Designing a minibinder against photosystem reaction center subunit H

The target is a protein annotated as photosystem reaction center subunit H, from unclassified Thermoplasmata, possibly a single domain of it.

Target sequence: MMDMVEEVTSFINLPVYTSRGMYVGQVNSVILDVEKTRLDSLLLSNTNPTIVEGSAKVAVPYRWVSAIGDIIILGHFPEKVSRASEEGEE

Starting binder, 63 residues: MSKEKFKKILEELKELIEEKGAEEYTVEEDEESGEATIEVRMKDKKLYIYLRKDGKLYVEVLN

The predicted pose of the binder on its target:
């Protein structure tokens, strides 16, 4: 548990992108589940208004993270904020 | 989670913060709400760590 707490401080302020290179936001907070002893989610701020209405803060499940380095890459993200994402996605 | 587990985790957090060389930290406990907040001062930033009674631990940056 505490090793995870230390590690996750390095995630804070990292920019977050989709696997296609679209900027999503910046890590504001990391949420851990202490009972399950795992990372739960990342709370993003400064989010891209093209994909997040009003640049709202967004909690992204940690299981969507594909890579972490100088940036964070999400392996899964519903990219559609346009009319192409009117549910019924292919 | 139980009060016993909450207190144990809180003590482990304090030990970690001390081991990792934070310049200073403060702890505020609110037993009525069942939540604790740790403010950690690092050289170039502050971190807030929130431990909630529901088992969620938040780590965030201030300033």
């Amino acid at each position: 548990m505490m090793d995870m707490v230390e590690e996750v401080t390095s995630f804070i302020n990292l920019p977050v992108y989709t696997s296609r290179g679209m900027y999503v936001g910046q890590v504001n907070s990391v949420i851990l589940d202490v009972e399950k002893t795992r990372l739960d989610s990342l709370l993003l701020s400064n989010t891209n208004p093209t994909i997040v209405e009003g640049s709202a803060k967004v909690a992204v499940p940690y299981r969507w993270v594909s890579a972490i380095g100088d940036i964070i890459i999400l392996g899964h993200f519903p990219e559609k904020v346009s009319r192409a994402s009117e549910e019924g996605e292919e | 989670m139980s009060k016993e587990k909450f207190k144990k985790i809180l003590e482990e957090l304090k030990e970690l913060i001390e081991e990792k060389g934070a310049e200073e930290y403060t702890v505020e406990e609110d037993e009525e709400s069942g939540e604790a907040t740790i403010e950690v001062r690092m050289k170039d930033k502050k971190l807030y760590i929130y431990l909630r009674k529901d088992g969620k631990l938040y780590v965030e940056v201030l300033n």

The site comprises the target's strand from N28 to D33, the following V34 and E35, and a stretch from M1 to N13 that includes a helix. The binder's fourth strand pairs with the target strand, while its first helix lies against the target helix. All structures and outcomes here are computed, not measured. Each step mutates the baseline, the best design so far.

Does M1I/L47F make the binder stick better?

Result: No, predicted binding is worse, and the starting design stays. On the binder's third strand, F47 reaches target M2, V5 and T9, where leucine only grazed T9. However, binder I1 loses methionine's packing against target V34 and E35, and the first helix's contacts shift. These changes may outweigh the new packing.

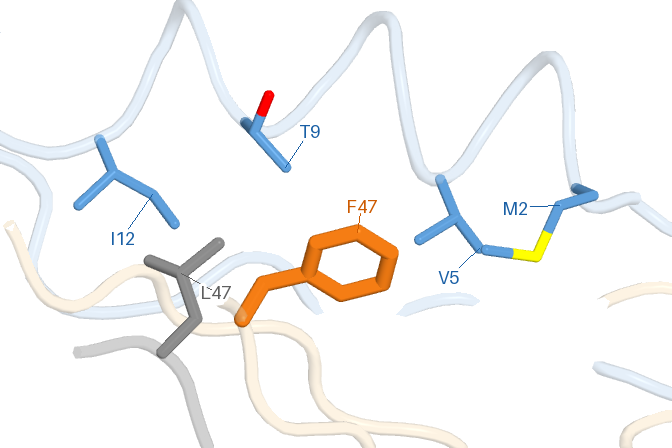
L47F beside target M2, V5, T9 and I12, with the old side chain gray, the new one orange and target residues blue. Here and below, any dashes link polar atoms that lie close in one sampled model; the text counts only contacts that most of the models share.

Is M1R/K56R a gain or a loss?

Result: A large predicted loss. In the baseline, binder M1 rests on target V34 and E35, and binder K56 forms salt bridges with target D33 and D40. The variant cannot be placed reliably, so contacts cannot show which arginine is responsible.

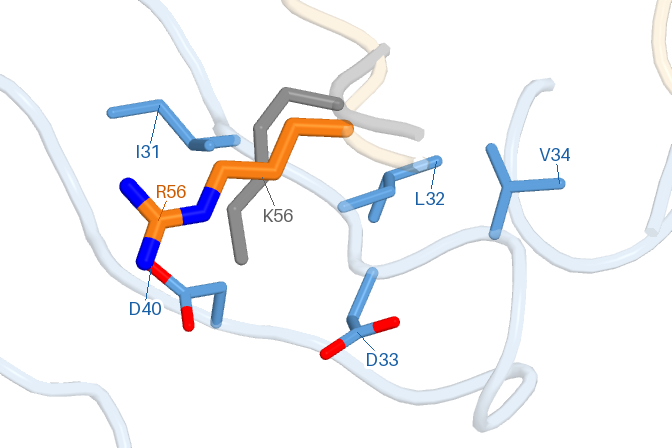
K56R near target I31, D33 and D40.

Is K56E/L57I likely to strengthen binding?

Result: No, it is expected to weaken it greatly, and no dependable pose emerges. Glutamate puts a negative charge where lysine paired with target D33 and D40, so repulsion is plausible. Isoleucine also reshapes the side chain that covered target L32 and V34.

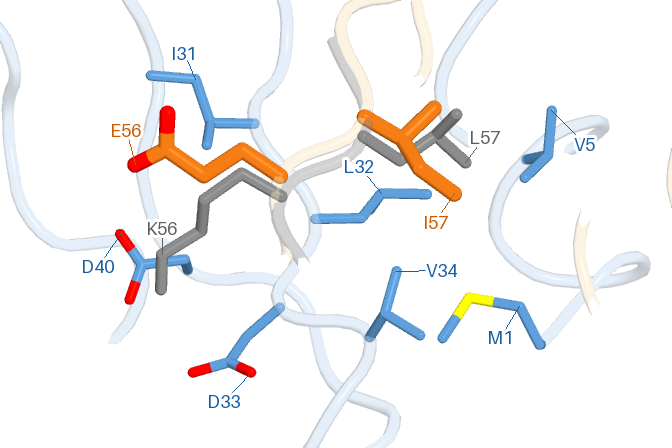
K56E/L57I near target L32, D33, V34 and D40.

In which direction does L16I/V59S push binding?

Result: Sharply downward in the prediction, with the pose uncertain. Binder L16 had covered target M2 and V5, and binder V59 had met target V8. A small polar serine probably suits this hydrophobic patch poorly.

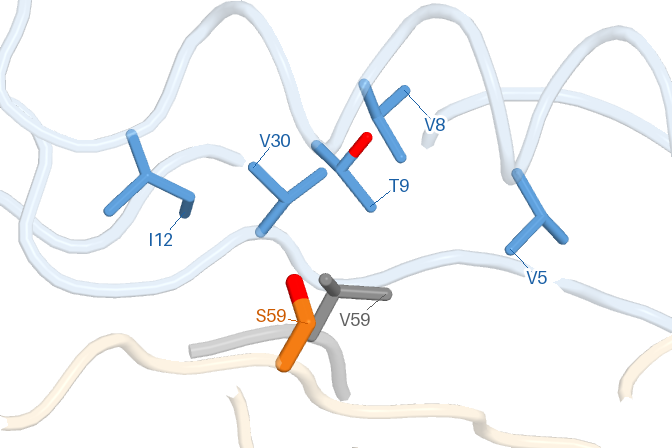
V59S facing target V5, V8, I12 and V30.

Should I9V/V59I be avoided?

Result: No, it boosts predicted binding and becomes the baseline. Binder I59 keeps the backbone hydrogen bond to target V30 and packs against I12 instead of V8. In the first helix, V9 gives up target V34 and only brushes M2. A larger hydrophobic residue at 59 may fill the interface better, though neither mutation is tested alone.

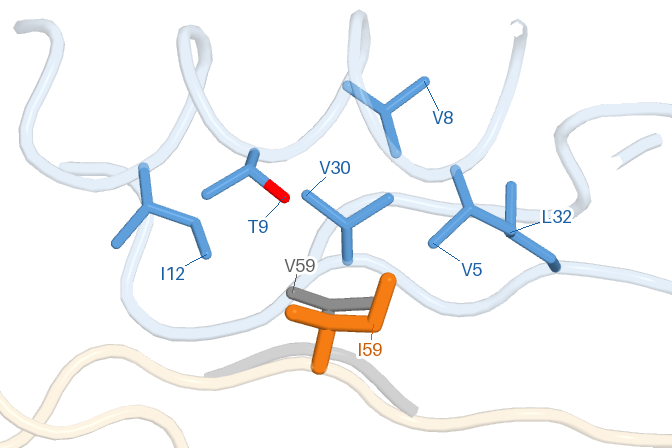
V59I among target V8, I12, V30 and L32.

Does I49F/E60N give a better grip on the target?

Result: Yes, modelled binding improves, and both mutations carry forward. On the third strand, F49 reaches target V5, whereas isoleucine had no steady contact, and binder I59 now meets target L32. N60, like the glutamate before it, only skims target I12, N28 and S29. Better hydrophobic packing is a plausible explanation.

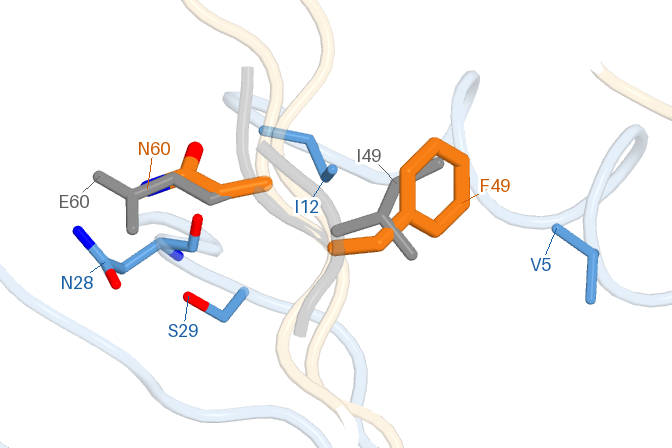
I49F/E60N with target V5, I12, N28 and S29.

Would K20N/L57I count as a gain or a loss?

Result: A large computed loss. Binder N20 still hydrogen-bonds to target E6 but lacks lysine's salt bridge. I57 keeps its backbone bond to target L32 yet stops packing against it. Binder V9 and L51 also lose target M1 and V34, respectively. Both charge pairing and packing may matter.

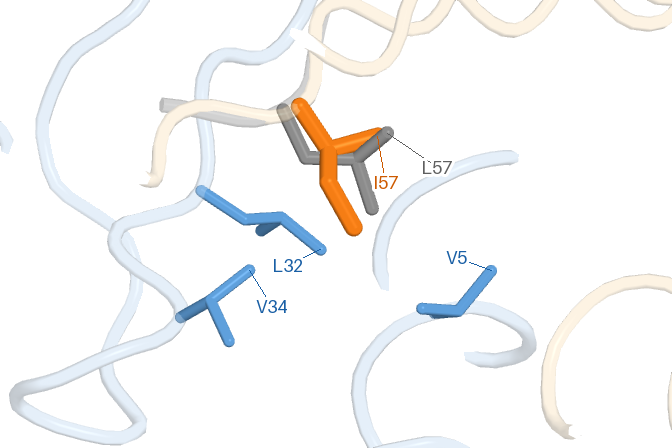
L57I beside target V5, L32 and V34.

Is stronger binding likely with L16I/V61H?

Result: No, it is predicted to be about neutral, so the baseline stands. Binder H61 keeps valine's contact with target I12 and adds a hydrogen bond to N13. Binder I16 holds target M2 but lets go of V5 and E6. The effects may cancel.

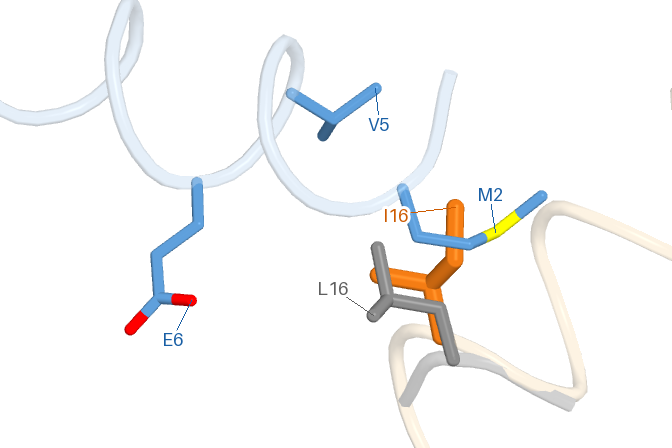
L16I against target M2, V5 and E6.

Which way does E12Q/Y58L move binding?

Result: Hardly anywhere in the prediction, and neither mutation is kept. Binder Q12 touches target M2 as glutamate did. L58 preserves tyrosine's contact with target I31 and adds S29, suggesting that an aromatic ring is dispensable here.

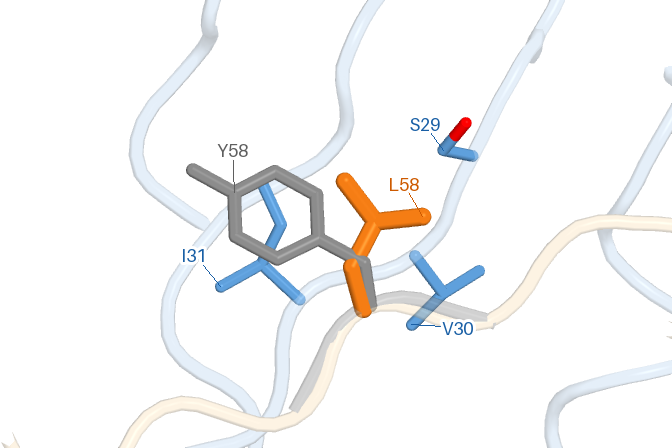
Y58L over target S29, V30 and I31.

Is L51V/L57R one to avoid?

Result: Yes, predicted binding drops steeply, and the binder sits differently. The shorter V51 loses target V34. R57 forms a salt bridge with target E35, but its backbone pairing moves from L32 to V34 and its packing against L32 disappears. A charged residue seems ill suited to leucine's hydrophobic seat.

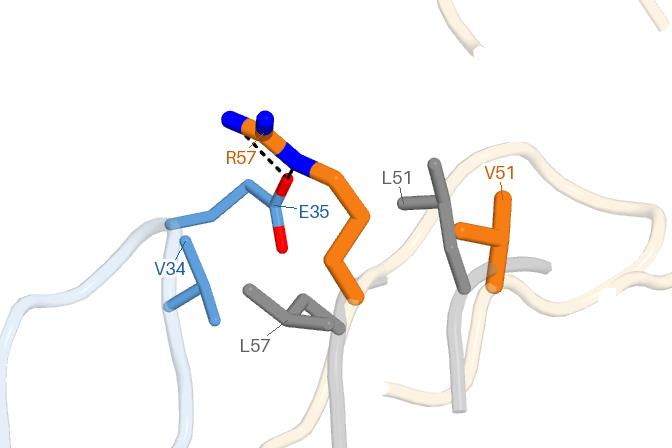
L51V/L57R near target V34 and E35, with the old binder laid onto the new pose.

Does K5R/L57F make the binder hold on more tightly?

Result: No, computed binding is worse. In the binder's first helix, R5 shifts lysine's packing and hydrogen bond from target E35 to V34. F57 retains leucine's contacts and adds target V5, but binder V9 and L51 lose target M1 and V34. The bulky ring may crowd its neighbours.

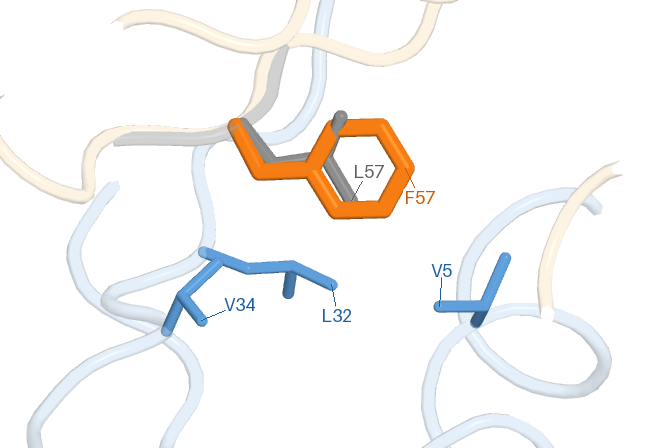
L57F among target V5, L32 and V34.

Is the L57I/I59Y variant a gain or a loss?

Result: A predicted loss. Y59 spreads across target V5, V8, T9 and I12 and hydrogen-bonds to T9. Yet neither mutated residue now packs against target L32, and binder M1 and L51 both leave target V34. The added contacts apparently fail to compensate.

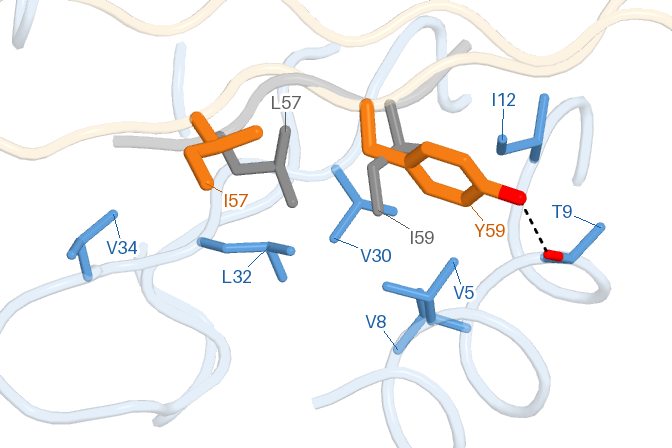
L57I/I59Y with target V5, V8, T9, I12, L32 and V34.

Is K43P/V61I likely to tighten binding?

Result: Yes, predicted binding improves, making this the baseline. Binder I61 rests on target I12 as valine did, and N60 gains contact with target S29. Loop position 43 has no steady target contact before or after. Isoleucine may fit more snugly, or proline may stiffen the loop; the contacts do not settle it.

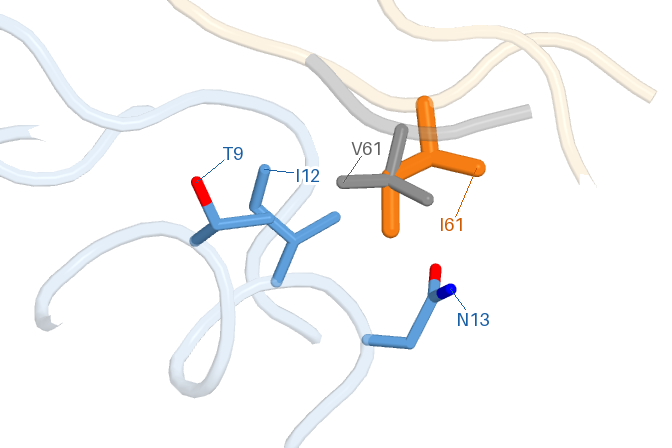
V61I beside target T9, I12 and N13.

Where does G55Y/L57I send binding?

Result: Far downward, as modelled. Y55 retains glycine's backbone bond to target V34 and adds packing against E35, but binder M1 loses both residues. I57 again stops packing against target L32, and L51 loses V34. Tyrosine may displace binder M1, compounding a poor fit at 57.

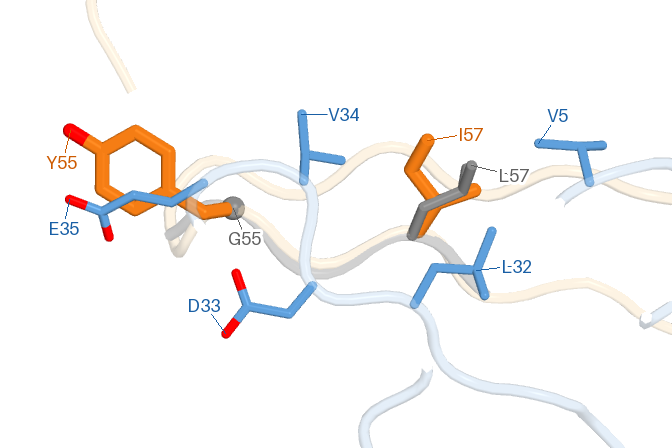
G55Y/L57I near target L32, D33, V34 and E35.

Should a designer steer clear of K46R/Y58L?

Result: Not necessarily; it is predicted to be neutral, and the baseline stays. Binder position 46 has no steady target contact with either residue. L58 again adds target S29 to I31, while N60 trades packing for hydrogen bonds to target N28 and S29. Such bonds may gain little over bonds to water.

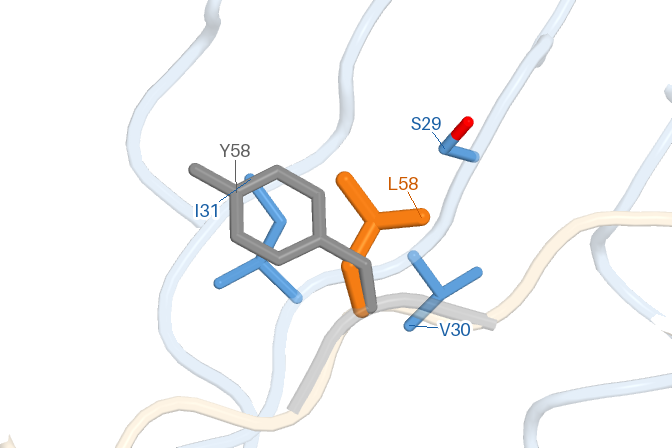
Y58L alongside target S29, V30 and I31.

Does K20R/E29I help the binder stick?

Result: No, predicted binding stays roughly where it was, and the pair is not kept. Binder R20 preserves lysine's packing and salt bridge with target E6, so either positive residue seems to serve. Binder position 29, on the first strand, makes no lasting target contact either way.

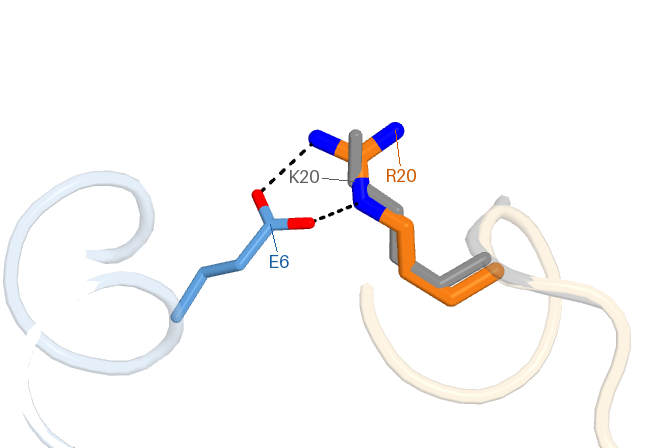
K20R next to target E6.

The best design carries I9V/K43P/I49F/V59I/E60N/V61I. It is predicted to bind far better than the start, with a confidently modelled interface.

Final sequence: MSKEKFKKVLEELKELIEEKGAEEYTVEEDEESGEATIEVRMPDKKLYFYLRKDGKLYINILN

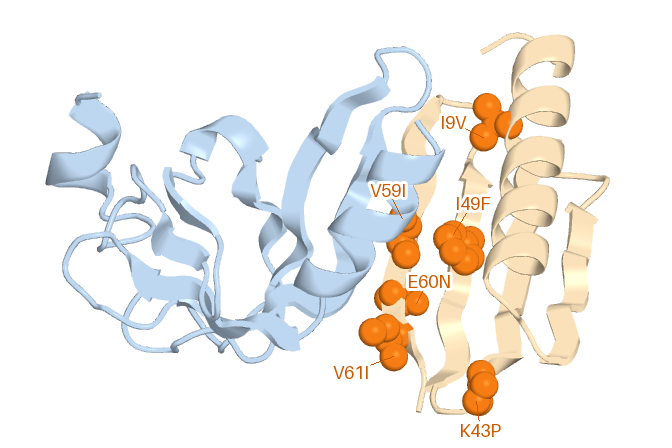
The final complex, with the target pale blue, the binder pale orange and side chains that differ from the start as orange spheres.

The predictions favor a binder strand whose positions 55, 57 and 59 pair with the backbone of target V34, L32 and V30. Along it they favor leucine at 57, against target L32 and V34, and isoleucines at 59 and 61, against L32 and I12. Tyrosine or leucine at 58 can cover target I31. Binder M1, V9 and L51 add hydrophobic cover for target V34, as L13 and L16 do for the target helix. Positive side chains at 20 and 56 complement target E6 and the D33 and D40 pair.

Because mutations come in pairs, individual blame is an inference. Still, every variant replacing binder L57 fares worse, whether with isoleucine, phenylalanine or arginine, as do both replacing binder M1 and both replacing K56. The predictions also argue for avoiding serine or tyrosine at 59, tyrosine at 55 and loss of the charge at 20.